# Designing a minibinder for a Sphingomonas DUF4440 protein

The target is a DUF4440 domain-containing protein from an unclassified Sphingomonas.

Target sequence: MAKAPEAATPGKKILGDEPASSPSAIAAKETVDRYFSFIRAGDYDKAYVLWGDRGGDTRGTLKTFSDGFKIYSVFEPVTGEPTAIKMTDGKQYILVTATIDVKNRKKGTTAHREGVVMLRRSADPTETDPEKKEWRIWGVDIRVKN

The site is largely a set of strands bearing hydrophobic and charged side chains, bordered by helices and loops. The binder has 66 residues and three helices.

Starting binder: SSSSTEKILEKIRKFLGQPPLSDEDEEEREKERKKLREELINFDPEAFPLFYLFFQLFFVREPEKQ

Predicted structure:
């Protein structure tokens, strides 16, 4: 027999669309900060699992992921501001802007990159996998400005 | 029923799921981005719930200089 929904208890939140100023949007920005911090520190295994599907959403292995960053002798990221959160099909999605100044180790060339990091998380209150309830990176498009 | 929506979503996921690209690939990546933008603008926003988020991604420019 299905139990009637209880009134929301203190501390339990039903997720949906949220403004950019929300604590959840700020938490997504903080996730991107941690991601860039891990990359800057060379902690690539920790950065890798901040992508969804425990890193699988990179569409590559930890090795191919980490090798991509090792081409840079300078990696100076700046996390920007989050957008509003949009919910669809039981998941929340958000963009966080970012810039990265890089220097190629072999070529010595520099570039300024700008773009976005896209994150998502499950908003399904019945979700039992704690990893799926955390903000995880779903995509990145940070392009050369100059 | 939603086959075309699923197809463009998968293309966008493939584009976004790539690791950081070398500077050498930027021209080809920009061509792919332009192609995705053209496909995206042909979708009905009501039929594609993430339309506006992807629109921000692909059509967001520097803040106006004004």
């Amino acid at each position: 027999m299905a139990k009637a929904p209880e009134a929301a208890t203190p501390g339990k939140k039903i997720l949906g669309d949220e403004p950019a100023s929300s604590p959840s949007a700020i938490a997504a920005k903080e996730t991107v900060d941690r991601y860039f911090s891990f990359i800057r520190a060379g902690d690539y295994d920790k950065a890798y699992v901040l992508w969804g599907d425990r890193g699988g959403d990179t569409r590559g292995t930890l090795k191919t992921f980490s090798d991509g960053f090792k081409i840079y002798s300078v990696f100076e990221p700046v996390t920007g501001e989050p957008t509003a959160i949009k919910m669809t099909d039981g998941k929340q999605y958000i963009l966080v802007t970012a810039t990265i100044d890089v220097k190629n180790r072999k070529k010595g060339t520099t570039a300024h990159r700008e773009g976005v990091v896209m994150l998502r998380r499950s908003a399904d209150p019945t979700e039992t996998d704690p990893e799926k309830k955390e903000w995880r990176i779903w995509g990145v498009d940070i392009r050369v400005k100059n | 029923s939603s086959s075309s929506t699923e197809k463009i979503l998968e293309k966008i996921r493939k584009f976004l799921g790539q690791p950081p690209l070398s500077d050498e690939d930027e021209e080809e990546r920009e061509k792919e981005r332009k192609k995705l933008r053209e496909e995206l603008i042909n979708f009905d926003p009501e039929a594609f719930p993430l339309f506006y988020l992807f629109f921000q991604l692909f059509f967001v420019r520097e803040p106006e200089k004004q």

Every structure and binding outcome here is computed, not measured. Each variant is made from, and compared with, the incumbent, the best design so far. Mutations always name binder positions.

## E26A and E62D

Problem: Up, down or flat: how do E26A and E62D affect predicted binding?

Solution: Down, with no reliable pose. In helix 2, Glu26 pairs with target Arg113 and rests against Val144, while Glu62 has no steady partner. Alanine cannot form that salt bridge, a plausible but unisolated cause.

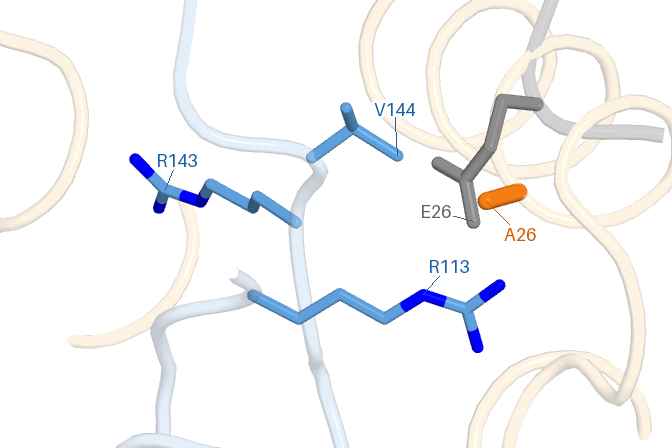
E26A near target Arg113, Arg143 and Val144, with the old side chain gray, the new orange and target residues blue. Each close-up shows one of several predicted models, with close polar atoms joined by dashes; the text counts only contacts that most of the models share.

## P19Y, E26V and L50T

Problem: After P19Y, E26V and L50T, does the binder bind more or less avidly?

Solution: Less avidly, the prediction suggests, and its placement is uncertain. Loop residue Pro19 has no steady contact to lose, but valine removes Glu26's charge, and threonine shortens Leu50, which lies against target Thr88 and Tyr93. Any of them could matter.

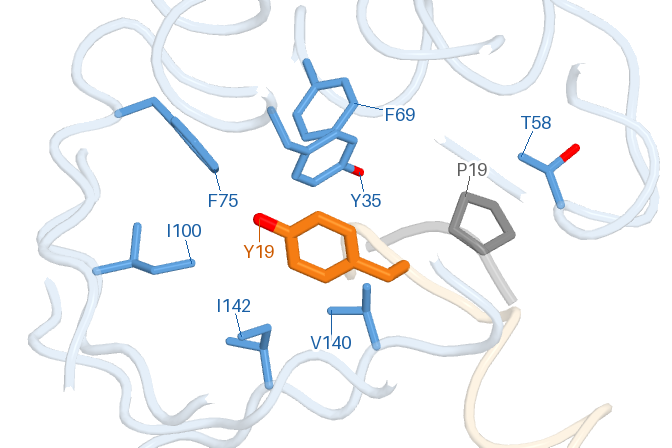
P19Y amid target residues including Tyr35, Phe69 and Phe75.

## R13N and P20L

Problem: Should we prioritize R13N with P20L?

Solution: Yes, predicted binding rises, and this becomes the incumbent. In helix 1, Arg13 pairs with target Asp57 but sits near the like-charged Arg59. Neutral Asn13 hydrogen-bonds to Arg59 instead and keeps touching Trp138.

In the loop, Leu20 reaches target Phe69, Tyr72 and Arg113, where proline had no steady contact. Binder Pro19 settles against target Trp51, Thr58 and Phe65, although binder Glu10 loses its salt bridge to Arg59. Relieved repulsion and added hydrophobic burial may both contribute.

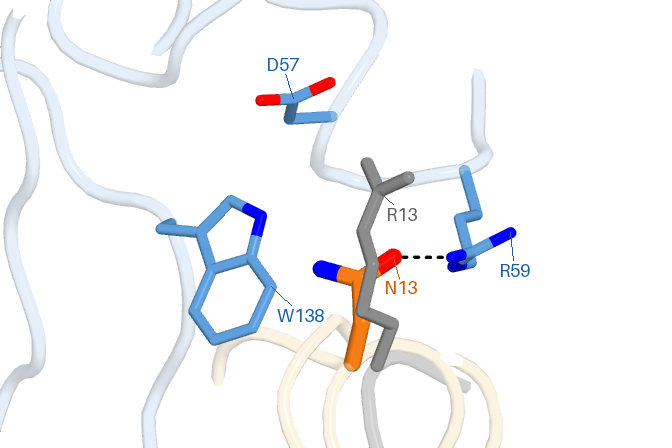
R13N with target Asp57, Arg59 and Trp138.

## E27K and F58S

Problem: Do E27K and F58S send predicted binding up, down or nowhere?

Solution: Down. Neither original residue has a steady partner. Ser58 gains hydrogen bonds to target Asp141 and Arg143, but the pose shifts, and binder Leu53 leaves target Tyr93 and Met118. The new bonds apparently cannot repay the lost packing in helix 3.

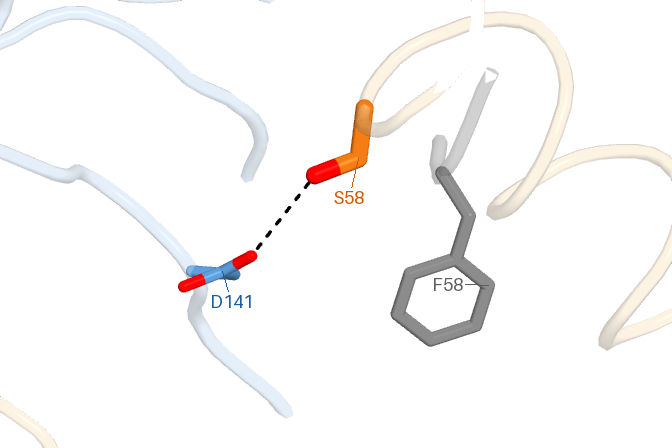
F58S beside target Asp141.

## E26N and L50F

Problem: Is binding more or less avid after E26N and L50F?

Solution: Less avid, as modelled. Asn26 gives up glutamate's contacts with target Arg113 and Val144. Phe50 keeps target Tyr93 and trades Thr88 for Lys86, while binder Leu53 and Phe54 lose target Met118. The larger ring may unsettle helix 3, though the lost charge could equally matter.

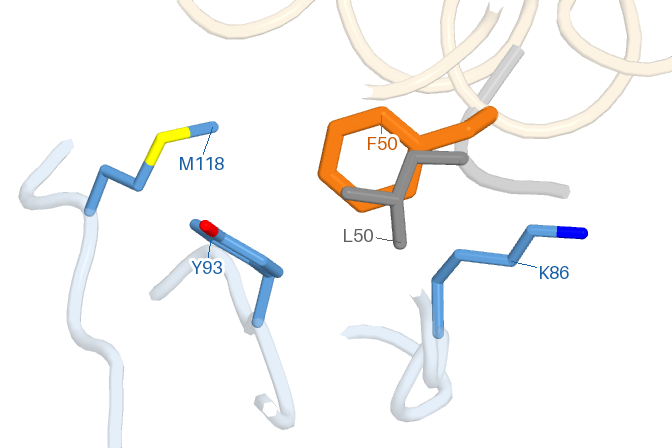
L50F with target Lys86, Tyr93 and Met118, the old binder overlaid on the new pose.

## L9F

Problem: Does L9F deserve priority?

Solution: No, predicted binding falls. Leucine and phenylalanine both lean on target Trp138 from helix 1, so the ring finds no new partner. The contacts do not explain the decline.

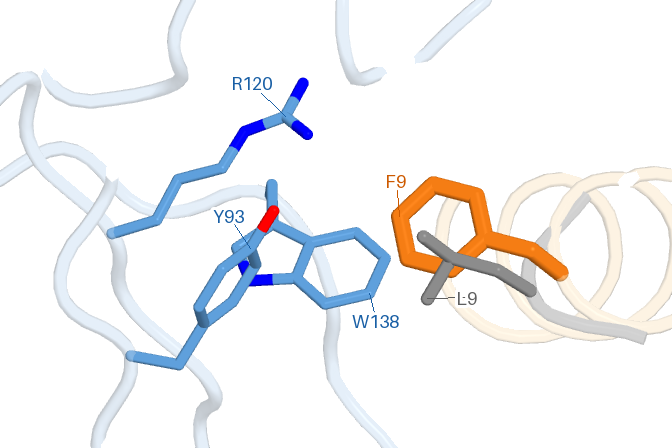
L9F near target Tyr93, Arg120 and Trp138.

## L57E and R61K

Problem: Up, down or flat for L57E with R61K?

Solution: Down, by prediction. In helix 3, Leu57 covers target Val116, whereas Glu57 meets Thr83. Lys61 loses arginine's faint contacts, and binder Phe54 leaves target Trp138. A carboxylate probably suits this hydrophobic strand surface poorly.

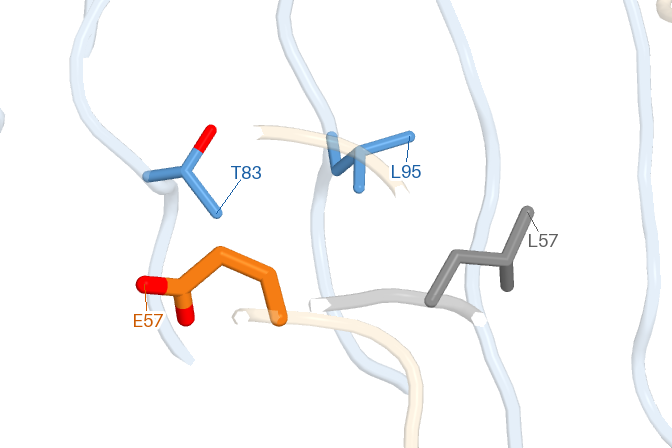
L57E with target Thr83 and Leu95, the old binder overlaid on the new pose.

## D23L and F54Y

Problem: After D23L and F54Y, is the target held more or less avidly?

Solution: Far less avidly, the model suggests. Leu23 only grazes target Arg113, Asp23's salt-bridge partner, and binder Leu21 loses its backbone hydrogen bond there. Tyr54 bonds to target Asp141, giving up phenylalanine's contacts with Met118 and Trp138. Both a polar and a hydrophobic anchor are disturbed.

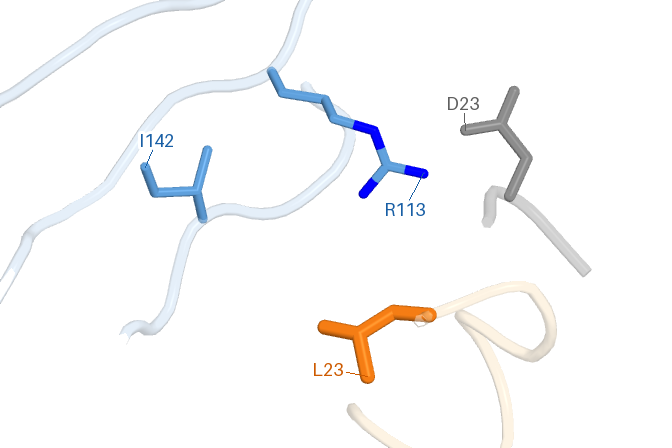
D23L with target Arg113 and Ile142, the old binder overlaid on the new pose.

## F15W and L21I

Problem: Should F15W with L21I be high on our list?

Solution: No, computed binding falls. Trp15 lies against target Asp141 as phenylalanine does, and Ile21 keeps the backbone bond to Arg113. Binder Glu26 slips off target Val144, but the contacts offer little explanation.

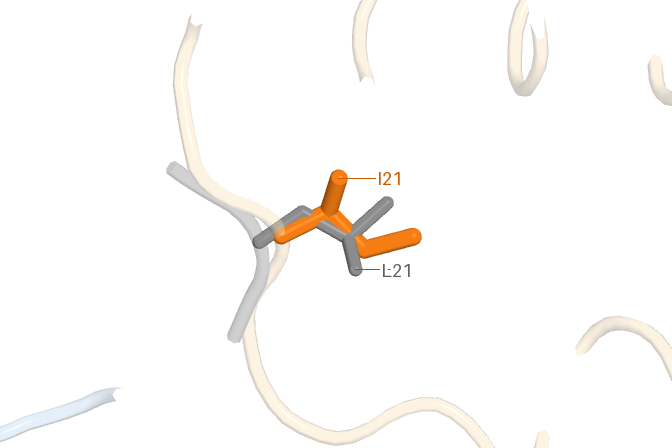
L21I, with no target residue close enough to draw.

## E26W, R29W and L53I

Problem: Which way do E26W, R29W and L53I move predicted binding?

Solution: Sharply down, with no trustworthy pose. The tryptophans remove helix 2 salt bridges from Glu26 to target Arg113 and from Arg29 to target Asp141. Isoleucine also reshapes Leu53, which sits against target Tyr93, Leu95 and Met118. The blame cannot be divided.

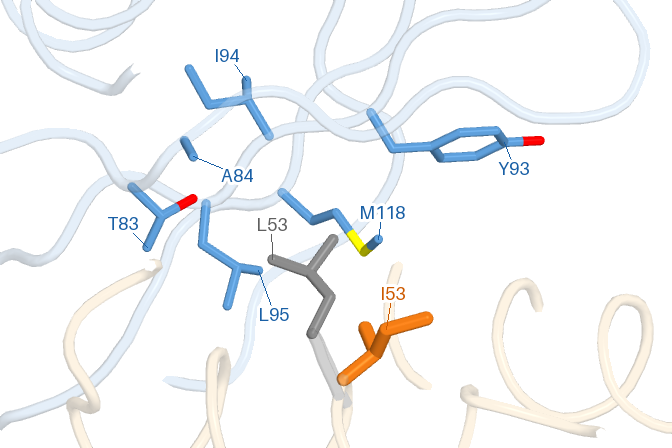
L53I overlaid on the earlier pose, near target Tyr93, Leu95 and Met118.

## G17E and Q18V

Problem: More avid or less after G17E and Q18V?

Solution: Far less, as predicted, and docking is uncertain. Gly17 ends helix 1, brushing target Trp51, Asp57 and Arg59, while Gln18 skims Val140. Glutamate may be too large here, or repelled by Asp57, though valine's part is unresolved.

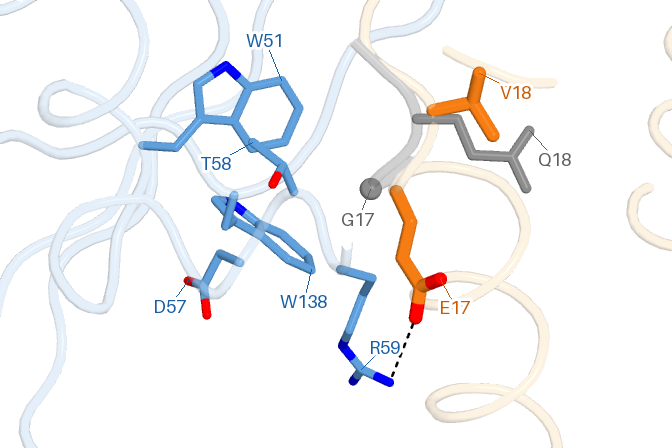
G17E and Q18V near target Trp51, Asp57, Arg59 and Trp138.

## L9T and R29G

Problem: Should we prioritize L9T with R29G?

Solution: No, predicted binding falls steeply, leaving no dependable pose. Threonine offers target Trp138 less hydrophobic surface than Leu9. Glycine removes Arg29's bonds to target Asp141 and the Val140 backbone, and may also loosen helix 2.

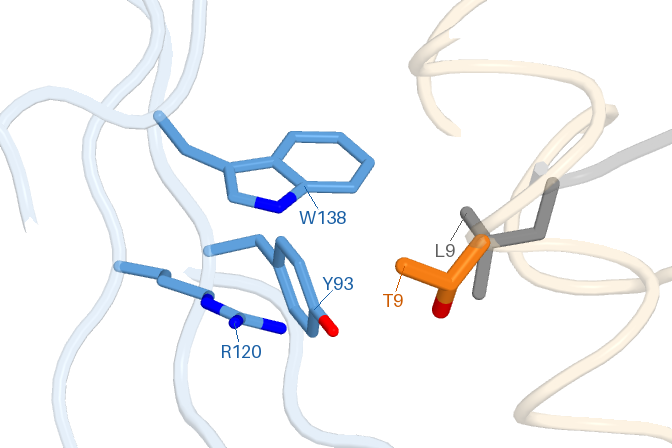
L9T overlaid on the earlier pose, near target Tyr93, Arg120 and Trp138.

## E30A, R61H and K65E

Problem: Up, down or flat with E30A, R61H and K65E?

Solution: About flat in the prediction, so the incumbent stays. Glu30 and Arg61 make only glancing contacts, and position 65 has no steady one before or after. His61 meets target Thr97 and Val116 and makes a backbone hydrogen bond to Arg143, without net benefit.

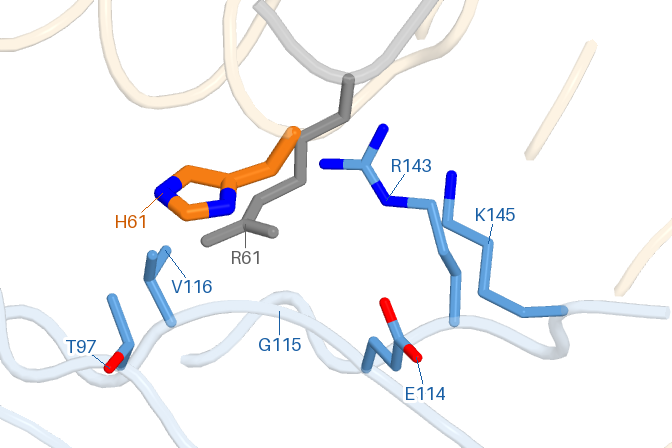
R61H with target residues including Thr97, Val116 and Arg143.

## R33W

Problem: Does R33W make binding more or less avid?

Solution: Less avid, it seems from the model. Arg33 in helix 2 pairs with target Asp141 despite lying against the like-charged Arg143. Tryptophan keeps the Arg143 contact but forfeits the salt bridge, and binder Leu53 and Phe54 lose some packing. The bridge appears worth the repulsion.

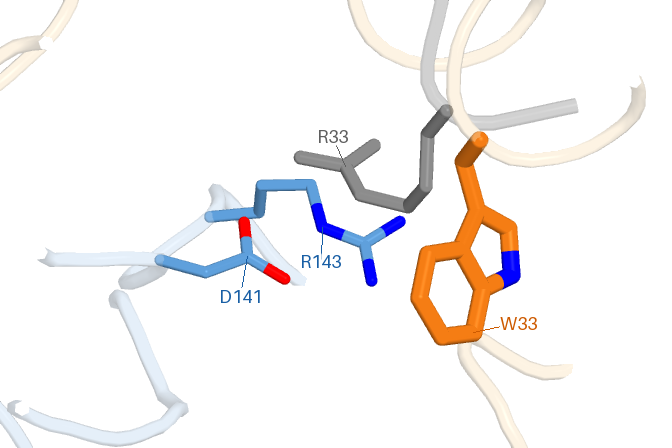
R33W with target Asp141 and Arg143.

## G17S, L21P and D23E

Problem: Do G17S, L21P and D23E merit priority?

Solution: Yes, predicted binding rises, giving a new incumbent. Glu23 keeps aspartate's salt bridge to target Arg113, and its longer chain hydrogen-bonds to Tyr72 and reaches Ala111 and Val144. Pro21 preserves the backbone bond to Arg113 and may stiffen the loop.

Small Ser17 nestles against target Arg59, with which binder Glu10 pairs again, while binder Arg29 loses its bond to target Val140. No single mutation can claim the gain.

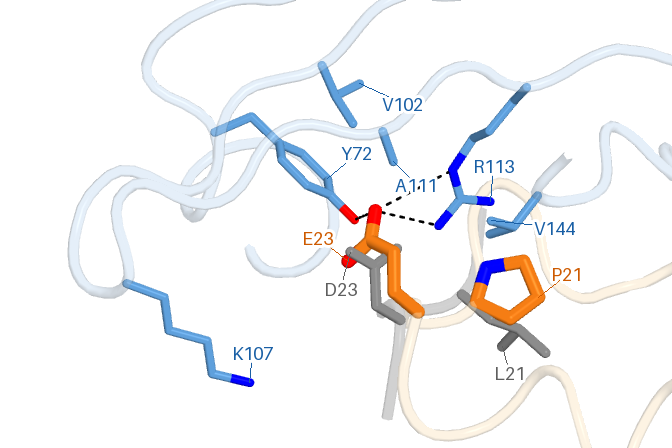
D23E and L21P near target Tyr72, Ala111, Arg113 and Val144.

## L53D

Problem: Does L53D move predicted binding up, down or not at all?

Solution: Far down. Leu53 lies among target Lys86, Tyr93, Leu95 and Met118, while Asp53 hardly reaches the surface. Far away, binder Glu23 loses target Tyr72 and Ala111. A short, charged side chain probably cannot fill this hydrophobic patch or shed its water cheaply.

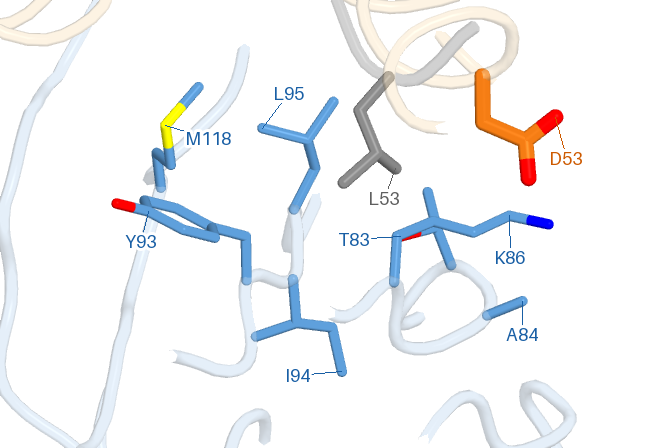
L53D among target residues including Lys86, Tyr93, Leu95 and Met118.

## A47K

Problem: After A47K, is binding more or less avid?

Solution: More avid, by prediction, and the variant becomes the incumbent. Neither alanine nor lysine at this loop position contacts the target steadily, so the contacts leave the gain unexplained.

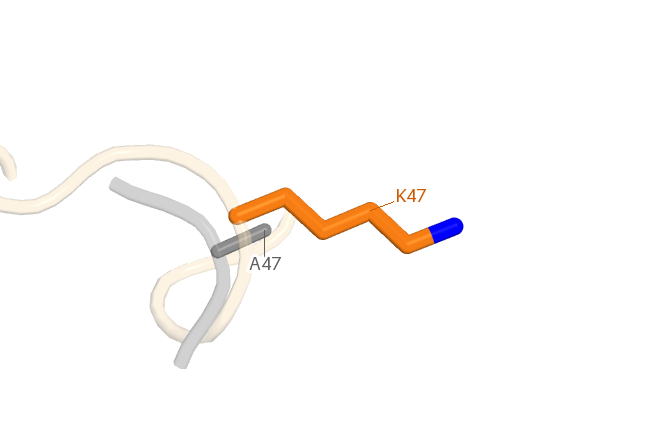
A47K, with no target residue close enough to draw.

## I41Q, L57Y and R61D

Problem: Should we prioritize I41Q, L57Y and R61D?

Solution: No, predicted binding falls. Position 41 has no steady partner either way, and Asp61 removes a like-charge pairing with target Lys145. Tyr57 keeps target Leu95 and Val116 and adds Thr83, but loses leucine's backbone bond to Arg143. Binder Leu20 also leaves target Phe75. These losses may outweigh the charge relief.

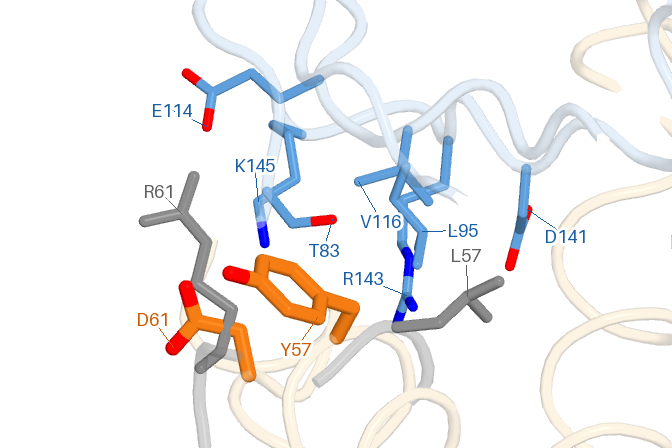
L57Y and R61D near target Thr83, Leu95, Val116, Arg143 and Lys145.

## P19F, L20Q and L53M

Problem: Up, down or flat for P19F, L20Q and L53M?

Solution: Steeply down in the prediction, with no credible pose. Pro19 and Leu20 sit against target aromatics including Trp51, Phe69 and Tyr72. Phenylalanine may crowd that surface, and glutamine is polar for it. Methionine also alters Leu53, the partner of target Tyr93 and Leu95, so the cause remains open.

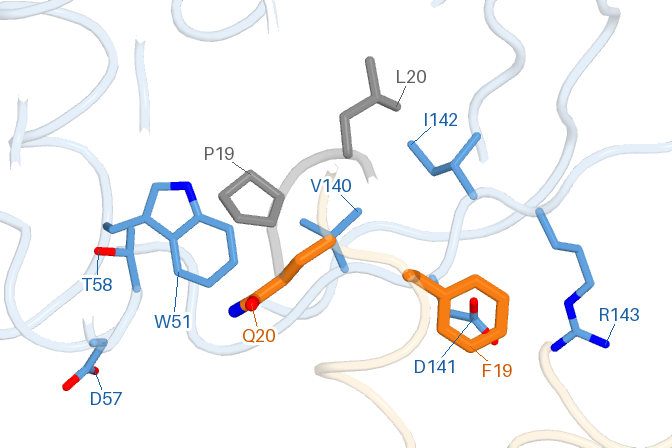
P19F and L20Q overlaid on the earlier pose, near target Trp51, Thr58, Val140 and Ile142.

## What this target wants

The best design carries R13N, G17S, P20L, L21P, D23E and A47K. It is predicted to bind far better than the start, with a confidently modelled interface.

Final binder: SSSSTEKILEKINKFLSQPLPSEEDEEEREKERKKLREELINFDPEKFPLFYLFFQLFFVREPEKQ

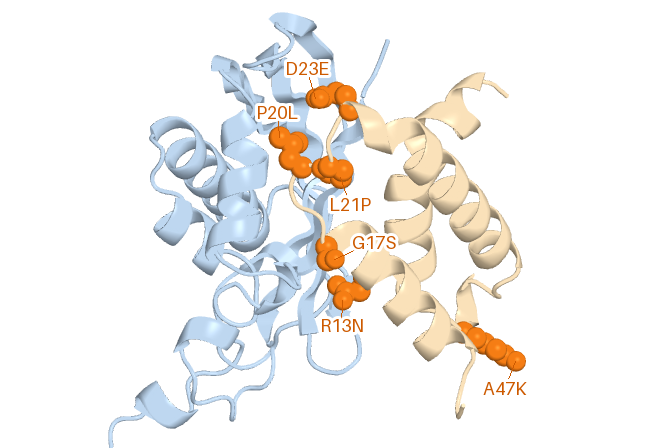
The final complex, target pale blue and binder pale orange, with side chains that differ from the start as orange spheres.

In helix 1, the predictions favor Leu9 against target Trp138, neutral Asn13 and small Ser17 beside target Arg59, and Leu16 bonded backbone to backbone with target Val140. In the loop, they favor nonpolar Pro19 and Leu20 on the target's aromatic patch.

Helix 2 does best with complementary charges: Glu23 for target Arg113, and Arg29 and Arg33 for target Asp141. Every variant replacing Glu26 fares worse, though none changes it alone. Helix 3 favors hydrophobic Leu50, Leu53, Phe54 and Leu57 across target Tyr93, Leu95, Val116 and Met118.

The predictions discourage acids on that hydrophobic face, most clearly at position 53, and aromatic replacements for Leu9 or Arg33. Because many mutations come in groups, the preferences at other positions are more tentative.